Mutations in a nanobody designed against DndE

The starting design is a 113-residue nanobody (VHH) set against a largely helical face of the bacterial DNA sulfur modification protein DndE. All structures here are computed, and every effect on binding is a prediction, not a measurement.

Target sequence: MRLRATPQSRRATSGSKWSSLMLPKRLRISKGATDNLKMLKGRTGLTPNLICRMALLLSLEDGPKGGLRNVEDLGSEFNSPTLFGEFAFLFESLIRQVHGELDTRQCAAVIVSHIDDGLERLRKSRSLSDLVQHSGLLSSVE

Starting nanobody: QVQLVESGGGLVQPGRSLRLSCAASGYSFGRFAMAWYRQAPGKQRELVASITSSGITNYADSVKGRFTISRDNGKNTVYLQMNSLKPEDTAVYYCNVLLISYWGQGTQVTVSS

Structure prediction before any mutation:
Amino acid sequence: MRLRATPQSRRATSGSKWSSLMLPKRLRISKGATDNLKMLKGRTGLTPNLICRMALLLSLEDGPKGGLRNVEDLGSEFNSPTLFGEFAFLFESLIRQVHGELDTRQCAAVIVSHIDDGLERLRKSRSLSDLVQHSGLLSSVE
Amino acid sequence: QVQLVESGGGLVQPGRSLRLSCAASGYSFGRFAMAWYRQAPGKQRELVASITSSGITNYADSVKGRFTISRDNGKNTVYLQMNSLKPEDTAVYYCNVLLISYWGQGTQVTVSS
């Protein structure tokens, strides 16, 4: 496995492979999650990738239960290098801490489940919307 | 209005310690994961350590065992205890809400003989 090529860009090192053995290369979220994501994008102005990362993080920090749902994968598809960007190693580490060692198929299932759970939590809460509204986060340099 | 103010940087000799602080205001601090990043001259900003609202921590391999992230939700403050400092740790250190791209001035840490 190679860890020298960063996963934040597929063009950063021509010919480099996706370096994670546990994270799936692609994943598809549920239709319900897709609907929640669209609503949150409209509410917050954040990109779908950032909202999904926040949802996954929020769900993971409450332990494994949010990752154990049996959810359909009939919604939006994501390319994992684009979805996780520079945070792929962080999420792989967090998933391993919460669920232990997983193969790629198991990891995909828990990620989709956690995203579904986290998007529901974010939809029902104003915490993310309030953070965005009370900050210059979207207008920050870079 | 969200504000994140880093402090505690300075010039220190190799092997010494520093404690960075990040005072947060203007949002529900206790509901969000927090992180320390650093950027050395000519390099990309890198994640150094993170701590979730529930207290789960994560560290870059280069600092594991030497750095400790902690938070005090009562004071809306996140800390980075940096022990056994090396010249390679020289950088501007930034705190932030994990995953978010808001960057203040940071605090300079310089490790040099």

Numbering runs sequentially along each chain and follows no antibody scheme. In the nanobody's CDR1 loop, Y27 and F32 lie against target L131. In CDR2, S53 and S54 hydrogen-bond to target E61, and the T57 backbone to target Q97. In CDR3, L98, L99 and I100 cover a mostly nonpolar surface that includes target L50, M54, L57, F87, L90 and F91. Each round mutates the running best and is compared with it.

Round 1 makes I100→F + S101→D in CDR3, where I100 rests on target L50 and L137 and S101 grazes the target's C-terminal tail. Predicted affinity rises, and the pair is carried forward. The nanobody shifts, with F100 meeting target L50, M54 and L131, D101 reaching target R2, and Y102 engaging target L131 and S135. The aromatic ring plausibly fills this nonpolar patch better, though neither mutation is tested alone.

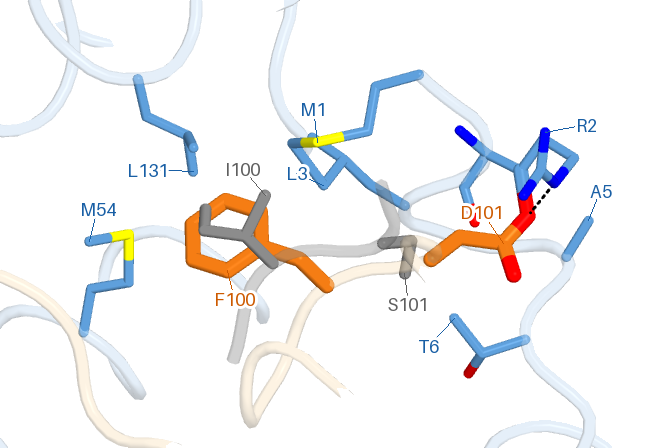
I100→F + S101→D near target R2, M54 and L131, with old side chains in gray, new ones in orange and target residues in blue. In every panel, a dashed line is a polar contact in that particular model; some don't hold up in repeat predictions, and the text doesn't count them.

Round 2 makes N58→V + Y59→N in CDR2. N58 touches target L90 and hydrogen-bonds to target S93, while Y59 has no lasting contact. The design ranks better and becomes the running best. V58 nestles among target F89, L90, S93 and L94, and nanobody I56 now also reaches L94. Since N59 only skims target F89, the likelier cause is a nonpolar valine replacing an amide on a greasy helix face.

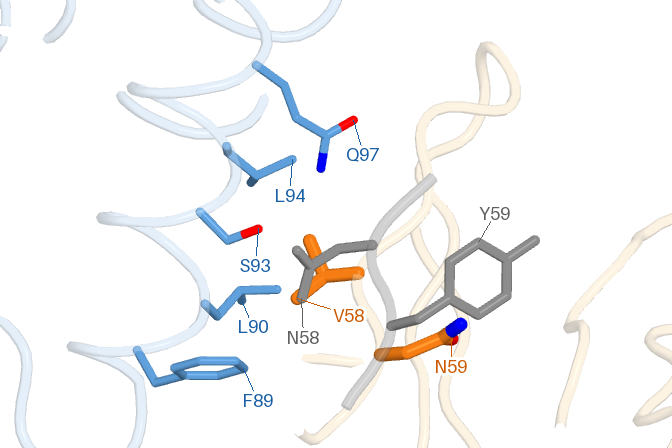
N58→V + Y59→N near target F89, L90, S93 and L94.

Round 3 makes V58→W + D101→K, replacing the valine on that helix and an aspartate that now only brushes target L138 and S140. The pair is expected to reduce affinity and is dropped. W58 keeps target L90 and S93 but loses F89 and L94, suggesting that the indole is too bulky to sit as valine does. K101 forms a salt bridge with target E142, but its separate effect is unknown.

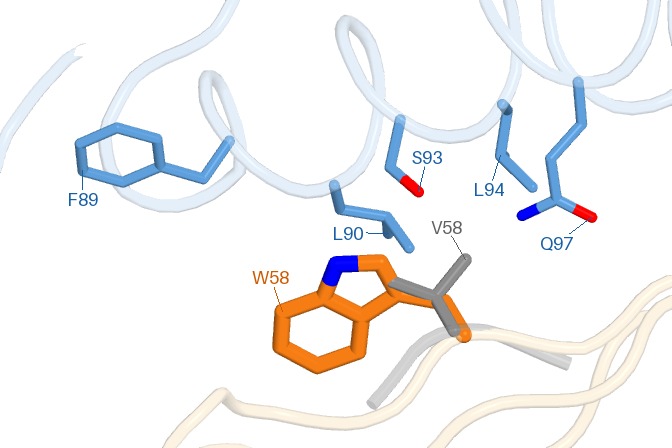
V58→W near target F89, L90, S93 and L94.

Round 4 makes F100→K in CDR3, where the ring lies against target M54 and L137 in the running best. Predicted affinity falls steeply, and the nanobody can no longer be placed reliably. The probable cost is that of putting a charge into a hydrophobic patch while removing the ring that covered it.

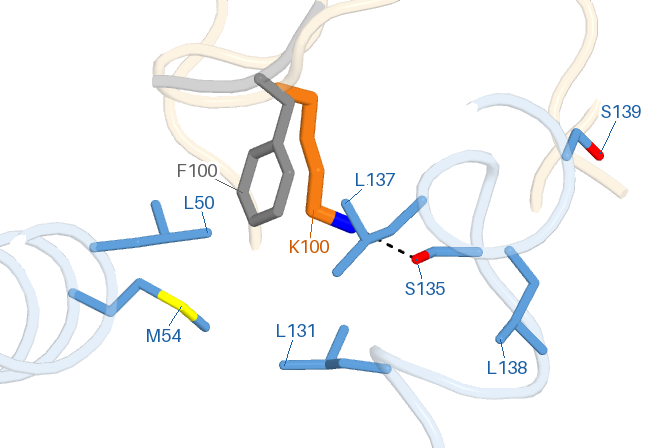
F100→K near target L50, M54, L131 and L137.

Round 5 makes T57→N in CDR2, at a residue whose backbone hydrogen-bonds to target Q97. The ranking is essentially unchanged, and threonine stays. N57 makes the same bond, as might be expected when the contact does not involve the side chain.

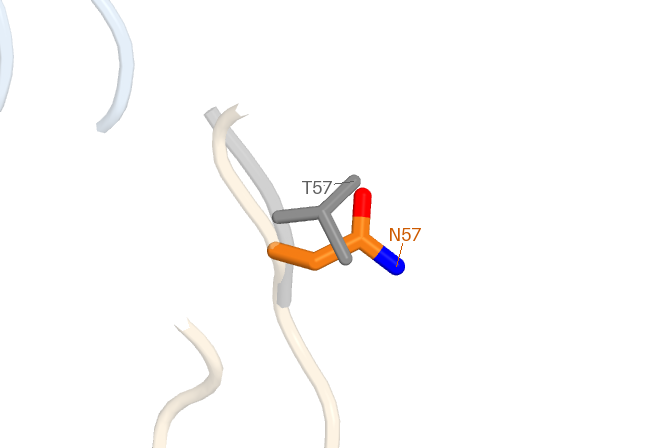
T57→N, with no target residue near enough to be drawn.

Round 6 makes F32→V + L98→Q. In CDR1, F32 touches target L131 and L137, and in CDR3, L98 touches target F87 and L90. The variant ranks far worse and yields no dependable binding pose. One nonpolar contact shrinks while another turns polar, and either could be responsible.

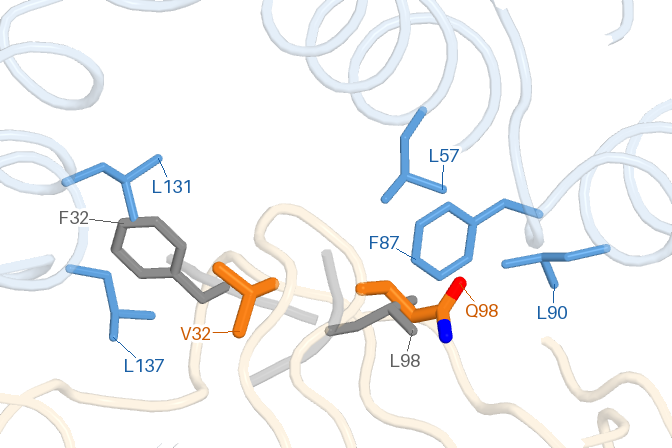
F32→V + L98→Q near target F87, L90, L131 and L137.

Round 7 makes L98→N alone, again replacing the leucine on target F87 and L90. This is predicted to impair binding severely. N98 hardly reaches either residue, and the nanobody moves, gaining a salt bridge from its R45 to target E86 but losing CDR2 contacts with target E61 and L94. An amide seems a poor match for this nonpolar spot, which may also explain the previous round.

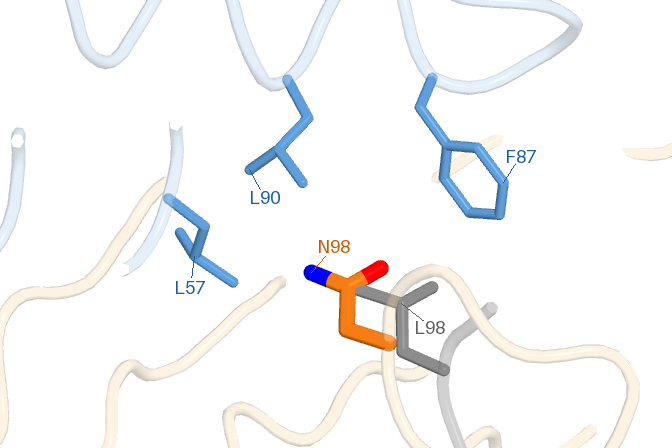
L98→N near target L57, F87 and L90.

Round 8 makes N59→M in CDR2, where asparagine just skims target F89. Predicted affinity holds about level, so N59 remains. Methionine makes the same faint contact, suggesting that this position is too peripheral for added hydrophobicity to help.

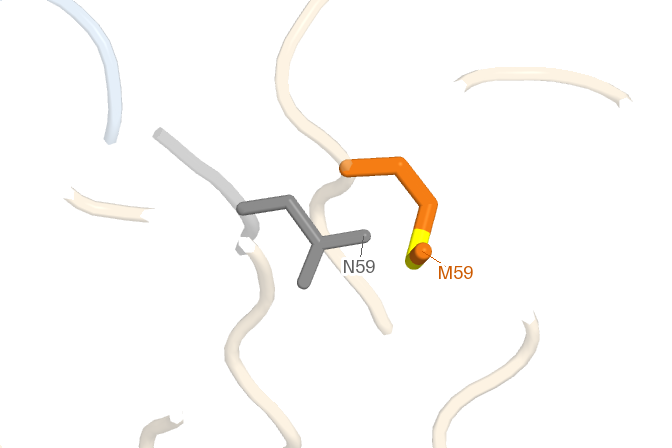
N59→M, with no target residue lying close enough to show.

Round 9 makes R31→L + D101→N. R31 in CDR1 hydrogen-bonds to target S127, and D101 brushes the target's tail. The design ranks about the same and is not adopted. L31 rests against S127 without the hydrogen bond, and N101 stays loosely beside the tail. Unless the two effects cancel, neither charge appears to contribute much.

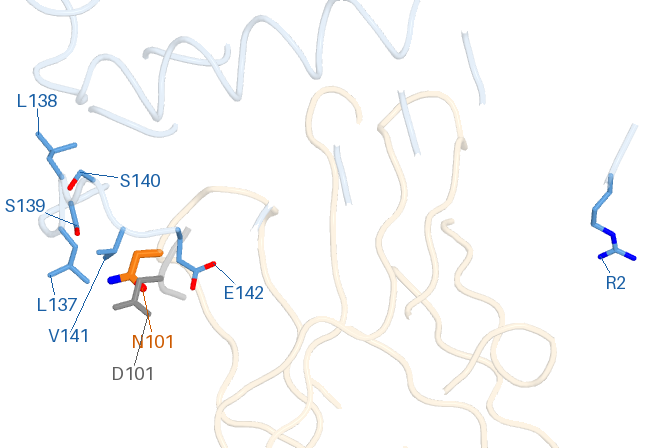
D101→N near target R2 and the tail from L137 to E142.

Round 10 makes Y27→F + F32→I in CDR1, where Y27 grazes target S135 and F32 contacts target L131 and L137. The pair ranks lower and is discarded. Both new side chains touch L131, but I32 misses L137, and the nanobody resettles without the hydrogen bond from its R31 to target S127. Isoleucine may cover too little of the surface, although the mutation at 27 could share the blame.

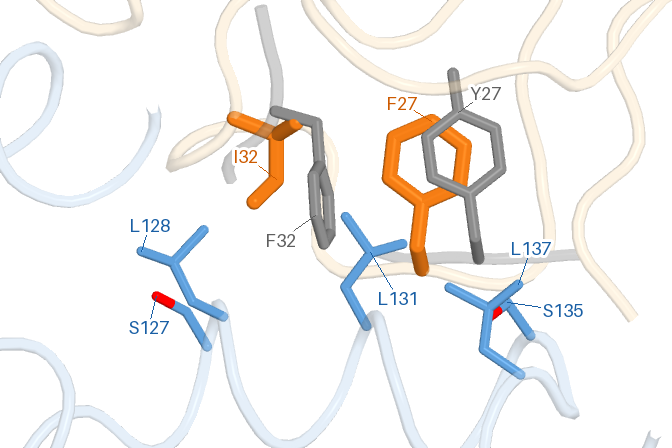
Y27→F + F32→I near target S127, L131, S135 and L137.

Round 11 makes V58→A + D101→N, altering the valine among target F89, L90, S93 and L94 and the aspartate by the tail. Predicted affinity falls sharply. A58 makes only glancing contact with the helix, while N101 touches target V141. Because D101→N appeared harmless in round 9, the likely cause is that alanine is too small to fill the space.

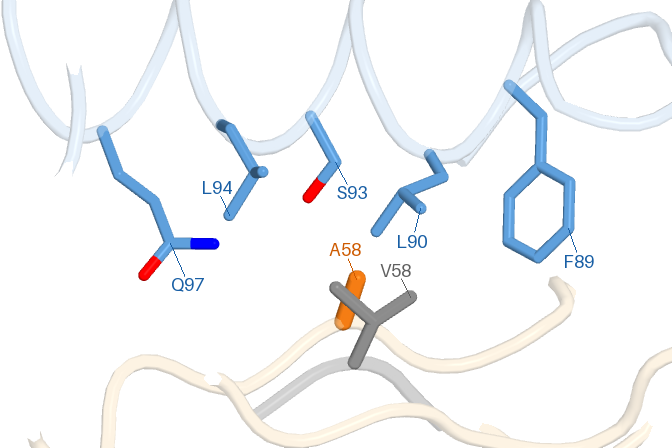
V58→A near target F89, L90, S93 and L94.

Round 12 makes A33→N in CDR1, where alanine lightly touches target L57. The mutation is expected to reduce affinity, and alanine is kept. N33 gains little contact, and the nanobody is displaced, losing hydrogen bonds to target S127 and E61 and bringing its R45 near the like-charged target R10. There may be no room here for a larger, polar group.

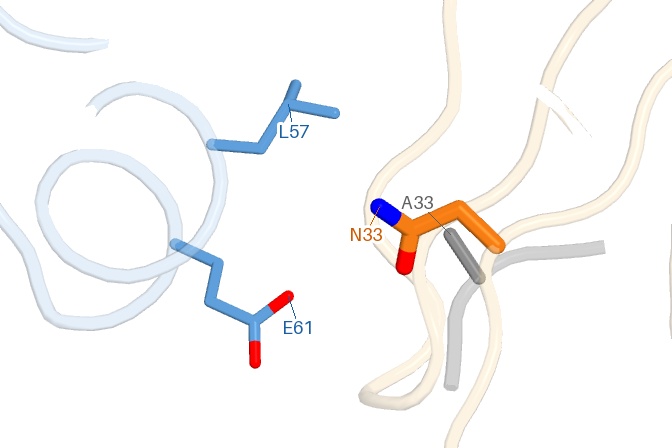
A33→N near target L57 and E61.

Round 13 makes T52→F in CDR2, at a threonine lying against target E61. The design ranks much lower. F52 adds contacts with target L57 and L94, but nanobody S54 loses its hydrogen bond to the E61 backbone and nanobody I56 loses touch with E61. The ring probably crowds the loop's fit around the glutamate, so extra nonpolar contact is no guarantee of a gain.

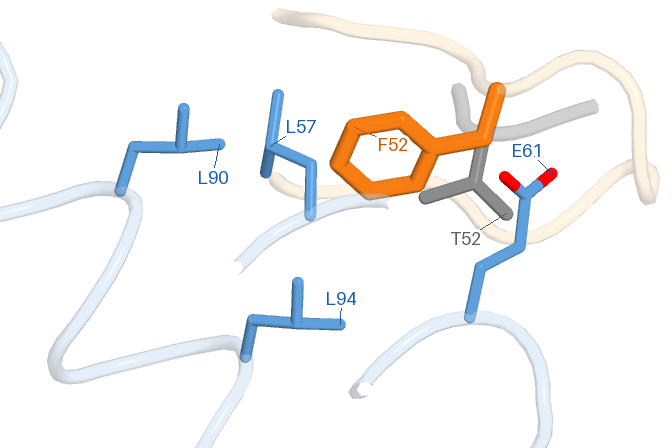
T52→F near target L57, E61, L90 and L94.

Round 14 makes R31→Y in CDR1, replacing the arginine that hydrogen-bonds to target S127. The mutation is predicted to improve binding, and this design becomes the running best. Y31 reaches target M54, L58, L122, S125 and S127, and the neighboring F32 gains target L128. The long, flat ring appears to fill a mostly nonpolar recess that neither arginine nor the leucine of round 9 occupied.

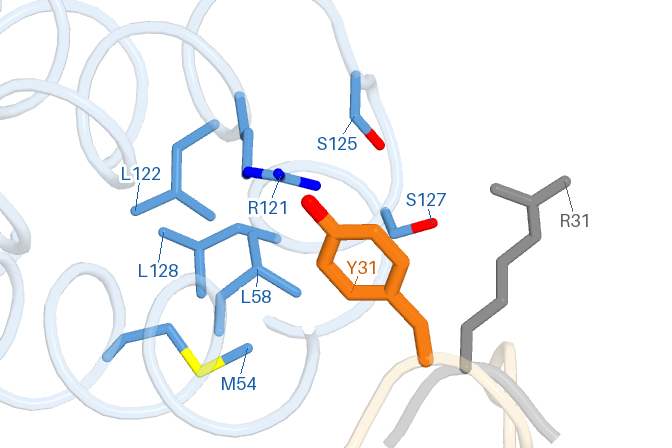
R31→Y near target M54, L58, L122, S125 and S127.

Round 15 makes S28→R in CDR1, where serine has only a faint contact with target S127. Predicted affinity falls, and serine stays. R28 reaches target D130, but the nanobody moves and its Y31 loses target M54, L58 and L122. The new contact at the rim seems a poor trade for the tyrosine's place in the recess.

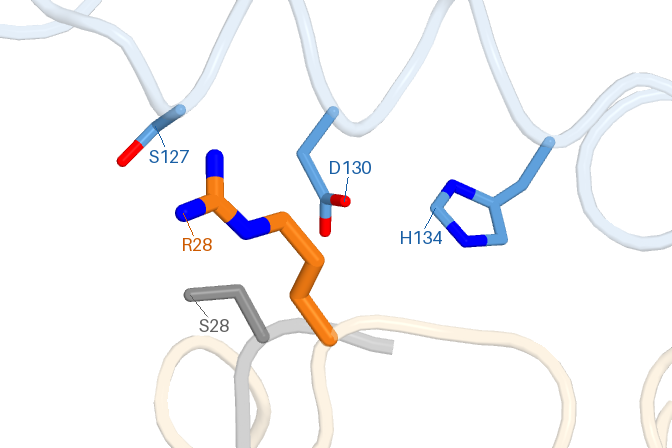
S28→R near target S127, D130 and H134.

Round 16 makes S54→G in CDR2, where serine lies against target E61 and hydrogen-bonds to it through both backbone and side chain. The ranking scarcely moves, and the running best is unchanged. G54 retains the backbone hydrogen bond, which suggests that the main chain matters more here than the hydroxyl.

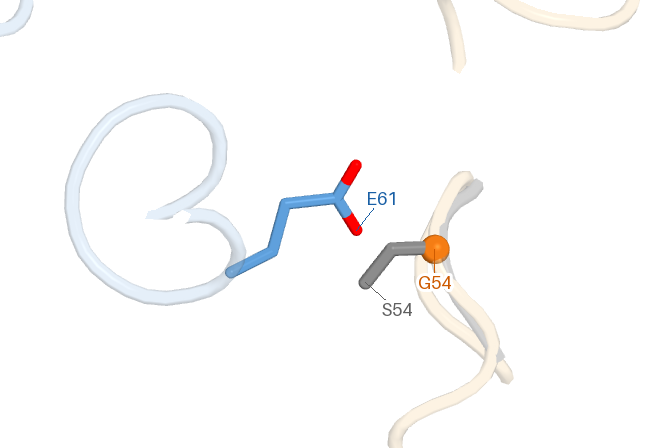
S54→G beside target E61.

Round 17 makes Y31→L + Y102→R. Y31 occupies the recess by target M54, L58 and L122, while Y102 in CDR3 lies on target L131 and hydrogen-bonds to its backbone. The pair is predicted to impair binding greatly. In an altered pose, L31 is out of the recess, R102 bonds to the backbone of target S135 instead, and nanobody F32 loses target M54 and S127. Both lost rings may matter, and their shares cannot be separated.

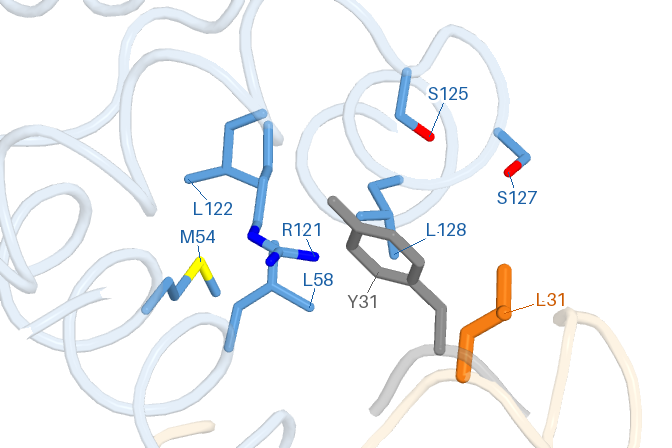
Y31→L near target M54, L58, L122 and S127.

Round 18 makes S28→Y + S54→N, changing the serine that grazes target S127 and the one bonded to target E61. The variant ranks worse and is set aside. Y28 finds no stable partner, and N54 still contacts E61 but lacks the hydrogen bond from its own backbone. As in round 15, the nanobody moves and its Y31 leaves target M54, L58 and L122, hinting that bulk at 28 is disruptive, though N54 may contribute.

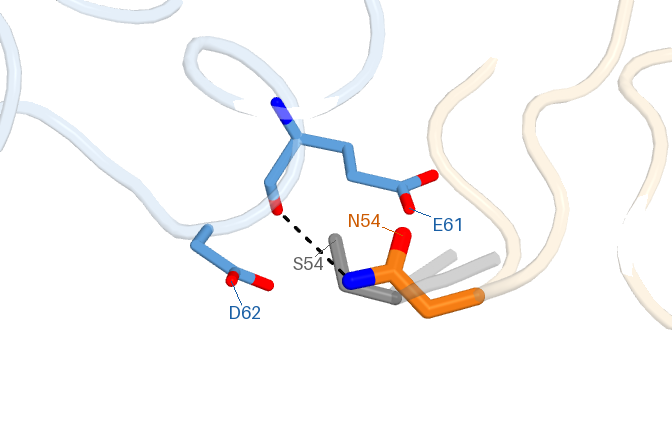
S54→N near target E61 and D62.

The best design overall is that of round 14, carrying R31→Y + N58→V + Y59→N + I100→F + S101→D. It ranks far better than the start, and its interface is predicted with confidence.

Final nanobody: QVQLVESGGGLVQPGRSLRLSCAASGYSFGYFAMAWYRQAPGKQRELVASITSSGITVNADSVKGRFTISRDNGKNTVYLQMNSLKPEDTAVYYCNVLLFDYWGQGTQVTVSS

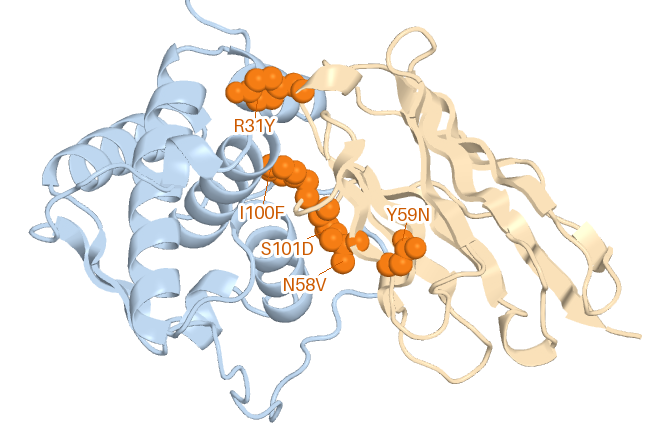
The final complex, with the target in pale blue, the nanobody in pale orange and the side chains that differ from the start as orange spheres.

Against DndE, the predictions favor nonpolar side chains of well-matched size around a polar anchor. Aromatic rings suit nanobody position 31, in the recess by target M54, L58 and L122, and position 100, over target L50, M54, L128 and L131. Nanobody F32 and Y102 also appear worth keeping, though they are changed only alongside other mutations. Position 98 favors leucine against target L90, and position 58 a medium-sized residue such as valine against target L90 and L94. Nanobody L99 contacts target R53, M54, L57, F87 and F91 but is untested. The anchor is target E61, held by hydrogen bonds from the small nanobody residues at 52 to 54.

The predictions disfavor a charge at nanobody position 100, an amide at 98, very small or very large residues at 58, and added bulk at 28, 33 or 52. Positions 57, 59 and 101 seem tolerant of the conservative or peripheral changes tried, and new charged contacts at the rim bring no predicted net gain when the nonpolar core loses its fit.